# Tuning a minibinder against a calcium-binding protein

The target is a calcium-binding protein, or possibly one domain of it. Its site combines an exposed stretch of strand backbone with a phenylalanine-rich patch bordered by charged residues.

Target sequence: MRIRATVAAVSGALALSALAVPAAQADDGRSWNPDSGLTATQPSAGEKSKKGFGATTKAAAPKITSAVVNGGKPIVVGTKSKVTVPYTMTATDDSGIYHAGVFIWIGSSVDDEDSFGFGPNEKSMSCKAVNATTSTCKGTITLDPVFLISSDATWWRVGAGALANDGDEAERDAASKVRVQRFSKLTVNASPEPVKKGKTITVTGKLTRANWDTGTYKGYSKQAVKLQFKKKGATSYTTVKTVTTSSTGTLKTTVKASADGTWRYSFAGTPSTPAVSAKGDAVDVK

Starting 84-residue minibinder: MTKAQRILADVLRRAEEQGVLSSEGFEAAMAVLEALSERPDLTLRQSADIADEYADEYEDDPTPSGKRYVAILRKVAADLREAA

Predicted starting complex, target first:
């Protein structure tokens, strides 16, 4: 019995609710949804198209001209909360577009057993004709950190499918890319306060990021973090020095007190982890 | 359903709603839910121990799929203990 059929049998025992069994993805041989009105065919790096039975030409097949998730911006995910982001796509066909959808995925190919992804939230079409041949479609995708592992903090591919009114269809498994990142946190504490001019201020902090393997925040080690100071009455921070995080993500350094102002740590980010600045810690100098 | 079964069923619902591309979310939650269905008198802590036992079977699997299966079950076990 296939996994989808097994889930249907158990969900039937548990289906006191609207749990949609993966049997809605029934026997199409693909490992992925969104074929709720989309034909998600076997993946390739390029666009696939399908003509009706007996067709000998591909000239009328639909074309997926763009698909973009989150406006191309990184998707930042913490440890517990789901993140819902918009997508848009555009497709053309001489007959017009009936249905379309976007998904995001990671792995070597959509059919690889180690590949993973999220499909669109909306089951019904949300397309608007721009003209007789071109439609723009919109929807949302939700990333749930319970399904993530920390190595997922990389580029994901944006896939898309389109079904034309004449029954022809196309799929692109790599129409674009989107970055998924591990939510980051940064703290600061400057002491003592107040402090005598010329005396030492100790500035501590901690840089952490989401660990999706455990669902907790963990220290981000060996990262360069800027120590910044904003003098009272100034409009911007200046960088005083760079401090490296410990094996547990902690920061500690010392500076000499010179003027009233606010101290903070500022992290520029990495490909897997967004930039973040700590809320400033004000210090009075006597 | 018991509170433990509801927590596992919620993972199944989330996987379906989000169009999870592969089956690891379903397989992990389904395996534990089937075990719990046969033992409805287990406590939340005992149910968490079962989720951890299933994760232990794949602890050394280096593939993304194996790591994801383990991670889901460890997080589910943590949620079960938090609910206890």
């Amino acid at each position: 019995m296939r996994i989808r059929a097994t889930v249907a049998a158990v969900s039937g025992a548990l289906a006191l609710s609207a749990l949609a069994v993966p049997a809605a993805q029934a026997d199409d041989g693909r490992s992925w949804n969104p074929d709720s009105g989309l034909t998600a065919t076997q993946p390739s790096a390029g666009e696939k198209s399908k003509k009706g039975f007996g067709a000998t030409t591909k000239a009328a097949a639909p074309k997926i001209t763009s698909a973009v998730v989150n406006g191309g911006k990184p998707i930042v995910v913490g440890t517990k909360s789901k993140v819902t982001v918009p997508y848009t796509m555009t497709a053309t066909d001489d007959s017009g577009i009936y249905h379309a959808g976007v998904f995001i995925w990671i792995g070597s190919s959509v059919d690889d057993e180690d590949s993973f992804g999220f499909g669109p939230n909306e089951k019904s079409m949300s397309c608007k004709a721009v003209n007789a041949t071109t439609s723009t479609c919109k929807g949302t995708i939700t990333l749930d950190p319970v399904f993530l592992i920390s190595s997922d903090a990389t580029w994901w591919r944006v896939g898309a499918g389109a079904l034309a009114n004449d029954g022809d269809e196309a799929e692109r498994d790599a129409a674009s890319k989107v970055r998924v990142q591990r939510f980051s946190k940064l703290t600061v504490n400057a002491s003592p306060e107040p402090v005598k001019k010329g005396k030492t201020i100790t500035v501590t902090g901690k840089l952490t990021r989401a660990n999706w393997d455990t669902g907790t925040y963990k220290g981000y080690s060996k990262q360069a973090v800027k120590l910044q100071f904003k003098k009272k009455g100034a409009t911007s921070y200046t960088t005083v020095k760079t401090v490296t995080t410990s094996s547990t993500g902690t920061l500690k350094t010392t500076v000499k007190a010179s003027a009233d102002g606010t101290w903070r740590y500022s992290f520029a980010g990495t490909p897997s982890t967004p930039a973040v600045s700590a809320k400033g810690d004000a210090v009075d100098v006597k | 359903m018991t509170k433990a079964q509801r927590i596992l069923a919620d993972v199944l619902r989330r996987a379906e709603e989000q169009g999870v591309l592969s089956s690891e979310g379903f397989e992990a939650a389904m395996a534990v839910l089937e075990a719990l269905s046969e033992r409805p008198d287990l406590t939340l802590r005992q149910s968490a121990d079962i989720a951890d036992e299933y994760a232990d079977e794949y602890e050394d699997d280096p593939t993304p799929s194996g790591k994801r299966y383990v991670a889901i079950l460890r997080k589910v076990a943590a949620d079960l203990r938090e609910a206890a």

All structures and outcomes here come from computational prediction and evaluation of the interface, with nothing measured experimentally.

Initially, binder Val11, Arg14, Ala15, Val20 and Ile72 gather around target Phe147, while the loop after the binder's first helix makes backbone hydrogen bonds with target Gly117 and Gly119. Each candidate is built from and compared with the best design so far, called the reference.

## 1. E16I

E16I underperforms the starting design in silico and is dropped. Neither glutamate nor isoleucine at this helix 1 position holds a consistent target contact, yet the binder docks differently. A β-branched hydrophobic residue may suit the helix end less well, but the contacts do not explain the loss.

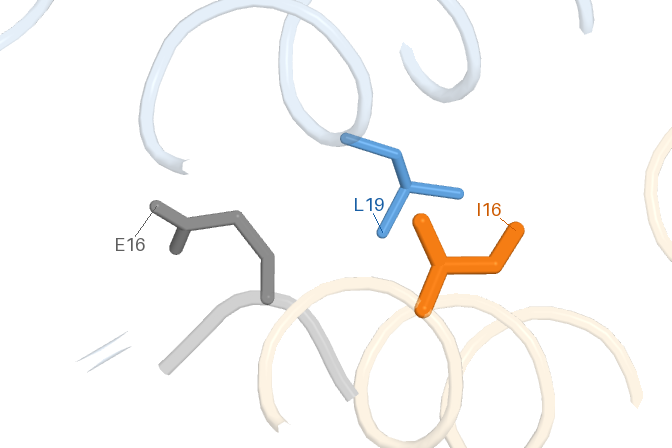
E16I near target Leu19, with the old binder overlaid on the new pose, the old side chain gray, the new one orange and the target blue. Throughout, dashed lines are the polar contacts of just the one model drawn; only those that persist from model to model count as bonds in the text.

## 2. I50T

I50T gives a predicted gain and becomes the reference. This helix 3 position has no persistent target contact before or after, but the pose shifts. Binder Ser23 now rests against target Asp114 and pairs backbones with target Ser115, while binder Glu24 pairs with target Glu113. Binder Arg14 loses contact with target Val146. The smaller, more polar threonine probably acts indirectly, through a pose with more extensive backbone pairing.

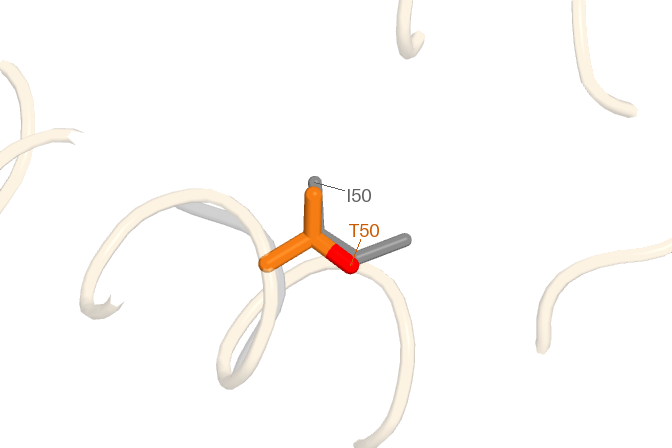
I50T, with the old binder overlaid on the new pose and no target residue near enough to draw.

## 3. R14K+Q18I+F26Y+E57P

R14K+Q18I+F26Y+E57P is computed to be unfavorable, so the reference stands. In helix 1, binder Arg14 forms a salt bridge with target Asp144 and lies against target Phe147; lysine does neither and only grazes target Lys82. Binder Ile18 gains hydrophobic contact with target Phe118 and Phe147 but lacks glutamine's backbone bond to target Gly119.

Binder Tyr26 keeps the aromatic partners of the original phenylalanine, and position 57 stays unengaged, although proline could strain helix 3. The lost polar interactions are a plausible cause, but no mutation is isolated.

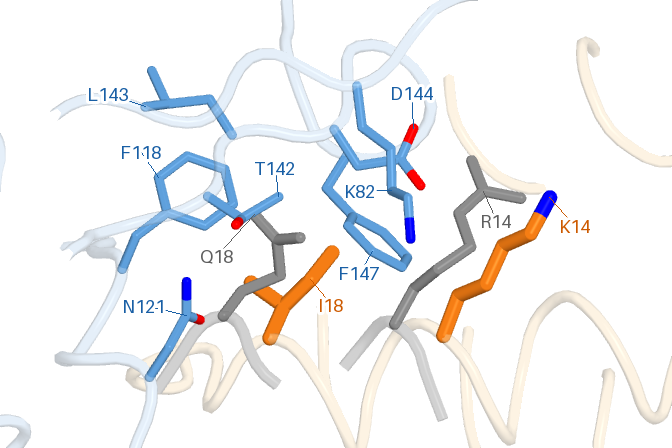
Q18I and R14K among target residues including Lys82, Phe118, Asp144 and Phe147.

## 4. E24T

E24T makes no appreciable predicted difference and is not kept. Threonine in helix 2 removes a negative charge close to target Glu113 while preserving the backbone bond to it. That bond needs no particular side chain, and the charge repulsion seems to carry little net cost.

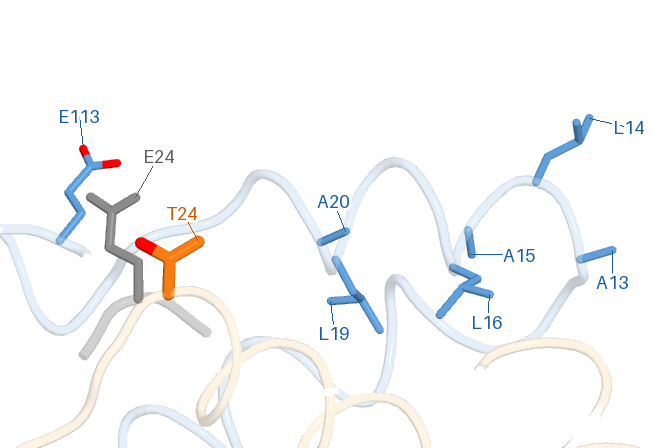
E24T with target Glu113 and nearby residues including Leu14, Leu16 and Leu19.

## 5. V11I

With V11I, the candidate is about level with the reference in silico, so valine stays. Either side chain reaches from helix 1 to target Phe147, suggesting that valine already supplies enough hydrophobic surface. The shifted pose also brings binder Tyr54 against target Val10 and Leu14, without net benefit.

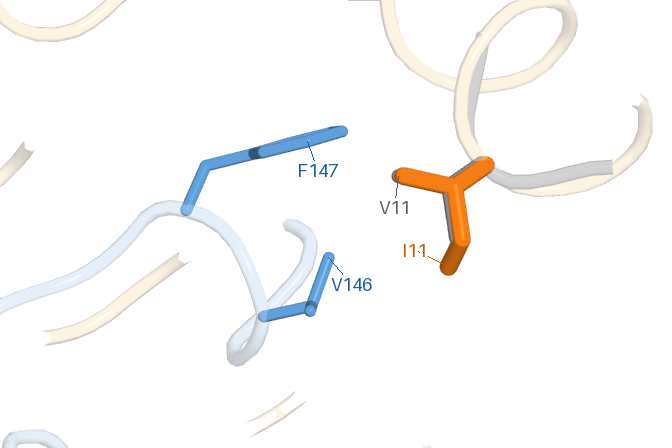
V11I beside target Val146 and Phe147, with the old binder overlaid on the new pose.

## 6. A35G

A35G is computed to be neutral and is not carried forward. Neither residue at this helix 2 position reliably touches the target in these poses. Glycine generally destabilizes helices, but no such cost is apparent in this comparison.

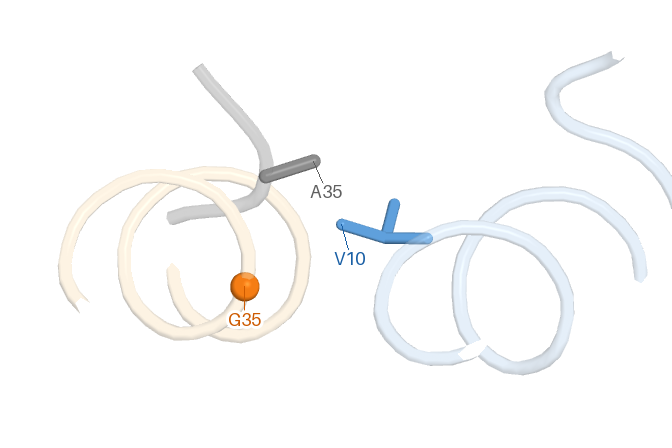
A35G with target Val10.

## 7. S47T

S47T leaves the prediction essentially unchanged, and serine is retained. The mutation keeps a hydroxyl and adds a methyl group in helix 3. The pose moves somewhat, but neither side chain finds a lasting target partner.

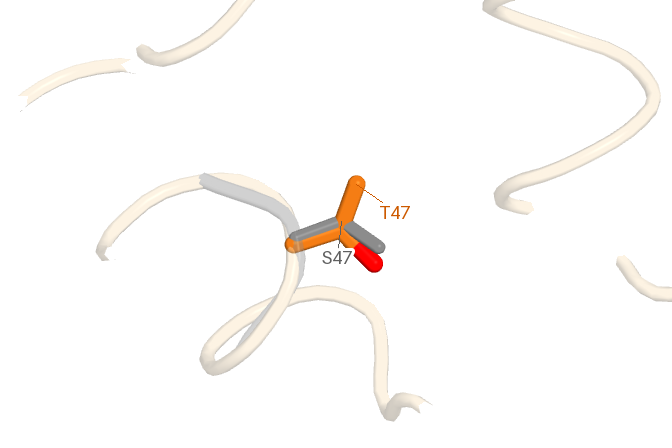
S47T, with the old binder superimposed on the new pose and no target residue within drawing range.

## 8. K67R

K67R roughly matches the reference in silico and is set aside. In helix 4, arginine preserves lysine's contact with target Ile149 and adds a hydrogen bond to target Ser151. Elsewhere, binder Glu24 gains a salt bridge with target Arg4, and binder Tyr58 meets target Arg2. The new polar interactions may only repay the cost of displacing water.

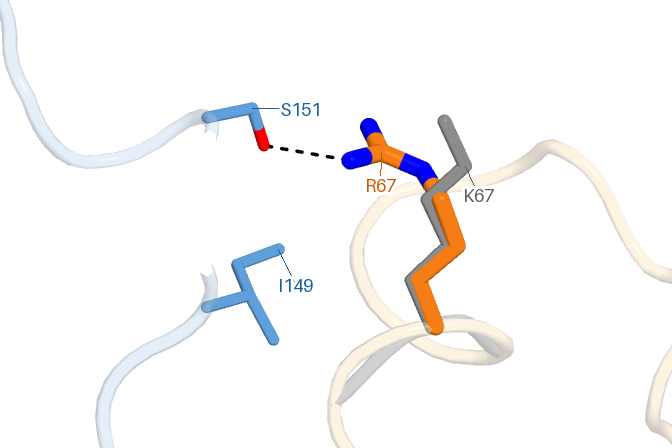
K67R beside target Ile149 and Ser151, with the old binder overlaid on the new pose.

## 9. Q18A+V20I+L21P+E24T

Q18A+V20I+L21P+E24T yields neither a predicted gain nor a loss, and none of it is adopted here. Binder Ala18 keeps the backbone bond to target Gly119 and trades target Thr142 and Asp144 for Phe118. Binder Ile20 sits against target Phe103, Gly117 and Phe118.

Binder Pro21 touches target Met1 but gives up leucine's contact with target Phe103 and backbone bond to Gly117. Binder Thr24 still pairs with target Glu113. The loop's new and lost interactions may cancel.

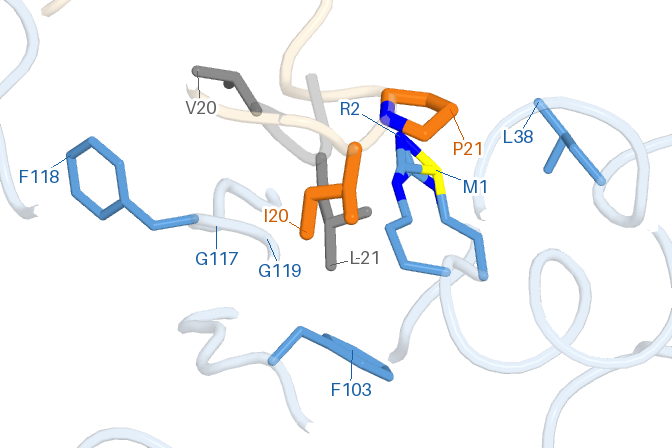
L21P and V20I with target residues including Met1, Phe103, Gly117 and Phe118.

## 10. Q18N

The computed effect of Q18N is negligible, so the reference is unchanged. The shorter amide leaves target Thr142 and Asp144 for Phe118, while the backbone bond to target Gly119 survives. Glutamine's side-chain contacts in this loop therefore look replaceable.

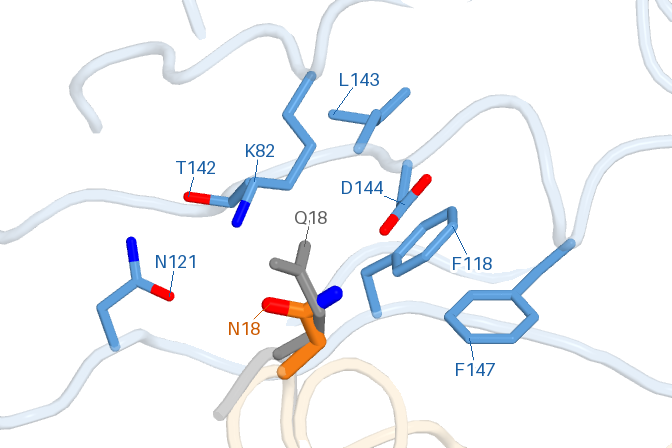
Q18N with target residues including Phe118, Thr142 and Asp144.

## 11. E57D

E57D comes out about even in silico and is not retained. It shortens a helix 3 side chain while keeping its charge. Neither version engages the target consistently, which fits the lack of effect.

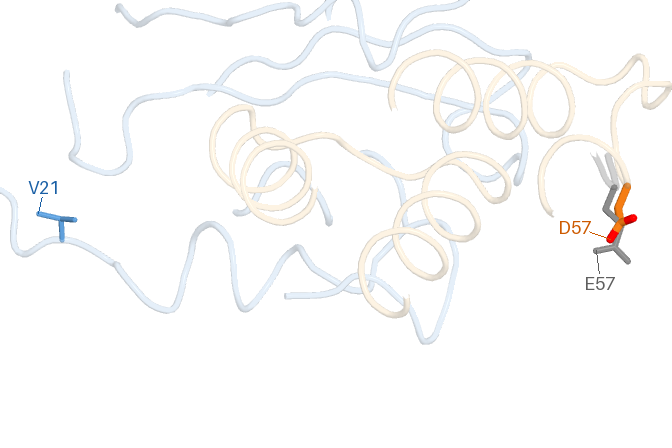
E57D with target Val21.

## 12. R14N+E27Q+A31M+I72A

R14N+E27Q+A31M+I72A produces a large predicted loss and is discarded. Binder Asn14 replaces the salt bridge to target Asp144 with a hydrogen bond and no longer reaches target Phe147. In helix 4, Ala72 also loses that ring and merely brushes target Val146. Binder Gly19 loses its backbone bond to target Gly119.

In helix 2, Gln27 remains unengaged, while Met31 finds target Leu19. This and other new contacts near the target's N-terminus do not compensate. Uncovering target Phe147 and losing the salt bridge are likely causes, though the mutations cannot be separated.

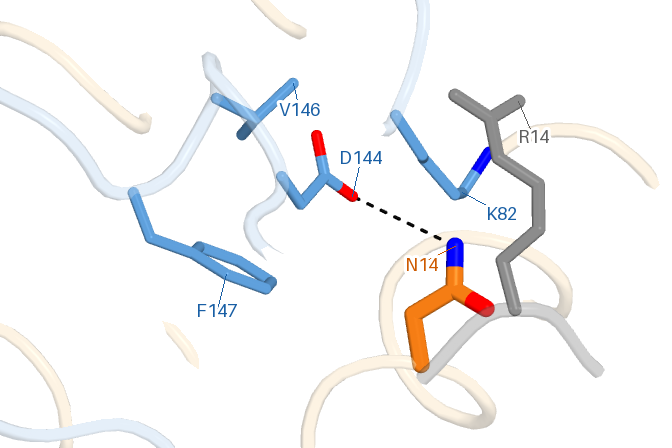
R14N beside target Lys82, Asp144, Val146 and Phe147.

## 13. E17H+Q18A+V20I+L21P

E17H+Q18A+V20I+L21P outperforms the reference in silico and replaces it, with I50T carried along. The binder loop changes register along the target strand. Where binder Glu17 only skims target Asn121, His17 rests against it and hydrogen-bonds to the backbones of target Gly119 and Pro120. Binder Gly19 switches from target Gly119 to Gly117, which also pairs with the backbones of binder Ile20 and Pro21.

Binder Ala18 now nestles among target Phe116, Phe118 and Phe147, and binder Ile20 reaches target Pro34. The ring of binder Pro21 meets target Phe103, Trp105, Val110 and Phe116, a largely aromatic surface well suited to proline.

Candidate 9 shares Q18A+V20I+L21P without improving. His17 may therefore favor the new register, but E17H is never tested alone, and the two candidates also differ at position 24.

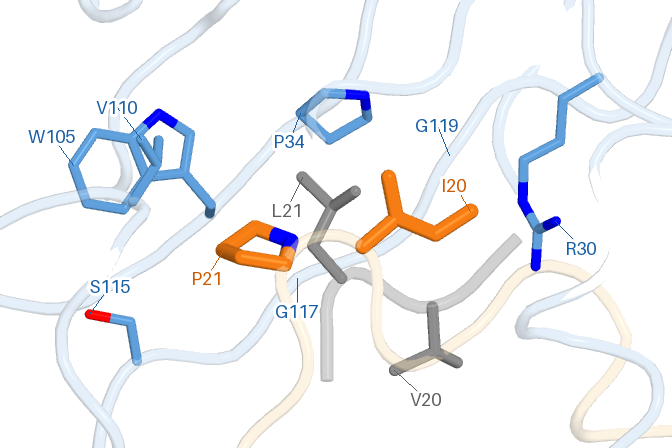
L21P and V20I with target residues including Pro34, Trp105, Val110 and Gly117, with the old binder overlaid on the new pose.

## 14. K67R

On the new reference, K67R is again computed to be neutral, and lysine stays. Arginine keeps target Ile149 and adds the same hydrogen bond to target Ser151. Binder Ile20 gains target Trp32, while other contacts lapse, including binder Ala18 with target Phe116. The extra bond brings no net advantage in either background.

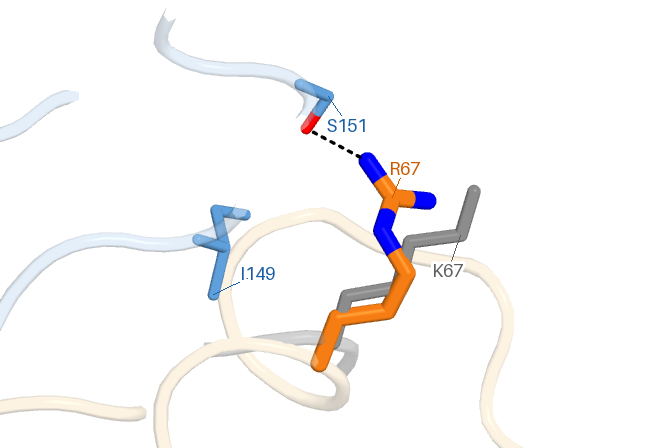
K67R with target Ile149 and Ser151.

## 15. V11T+E16Y+H17N+G19N

V11T+E16Y+H17N+G19N performs much like the reference in silico and is not adopted. Binder Thr11 still touches target Phe147, and binder Tyr16 just grazes target Lys123. Binder Asn17 loses histidine's bonds to target Gly119 and Pro120, but binder Asn19 takes them over.

Binder Ile20 gives up its bond to target Gly117 and moves onto target Phe116 and Phe118, as binder Ala18 leaves target Phe116 and Phe147. The loop seems able to satisfy this surface in more than one way.

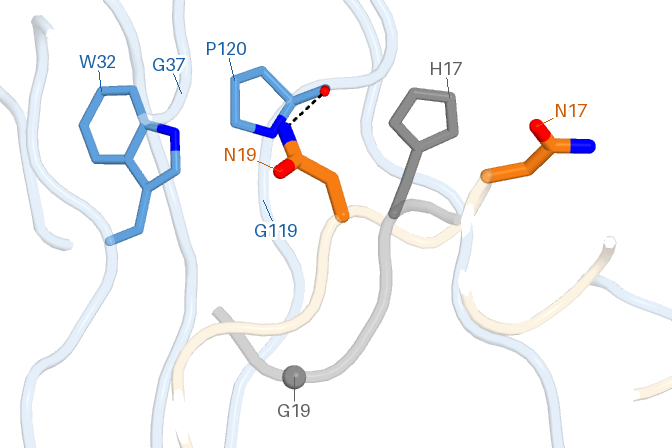
H17N and G19N with target Trp32, Gly37, Gly119 and Pro120, with the old binder overlaid on the new pose.

## What the predictions favor

The best design is candidate 13, carrying E17H+Q18A+V20I+L21P+I50T, a large predicted gain over the start.

Final sequence: MTKAQRILADVLRRAEHAGIPSSEGFEAAMAVLEALSERPDLTLRQSADTADEYADEYEDDPTPSGKRYVAILRKVAADLREAA

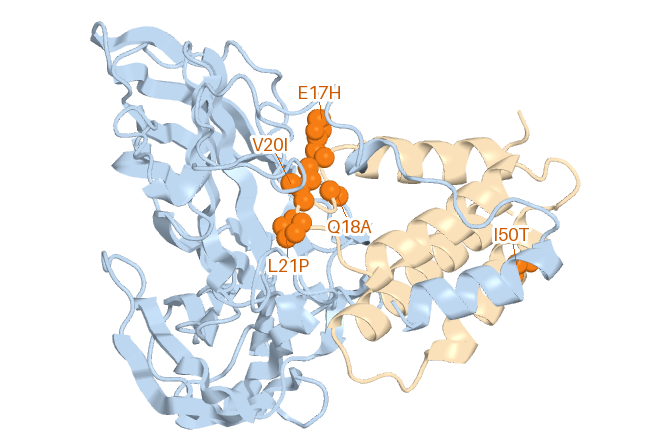
The final complex, with the target pale blue, the binder pale orange and side chains that differ from the start as orange spheres.

The predictions favor hydrophobic cover for target Phe147, supplied by binder Val11, Ala15, Ala18, Phe26, Met30 and Ile72. Binder Arg14 suits the edge of this patch, being long enough to touch the ring and form a salt bridge with target Asp144.

They also favor backbone pairing along target Glu113 to Gly119. In the best binder loop, a polar residue at 17, a small one at 18, a hydrophobic one at 20 and proline at 21 work as a set. Threonine at binder position 50 appears to help indirectly.

Helix 4 supplies complementary charges: binder Arg68 pairs with target Asp152, binder Asp79 pairs with target Lys80, and binder Lys75 bonds to the target backbone around Val146 and Trp212. These contacts appear in both the starting and final designs, though no mutation tests them.

The predictions argue against isoleucine at binder position 16 and against combinations that remove Arg14, especially the one that also shrinks Ile72. Conservative swaps at the periphery offer little computed benefit, even when they add a hydrogen bond.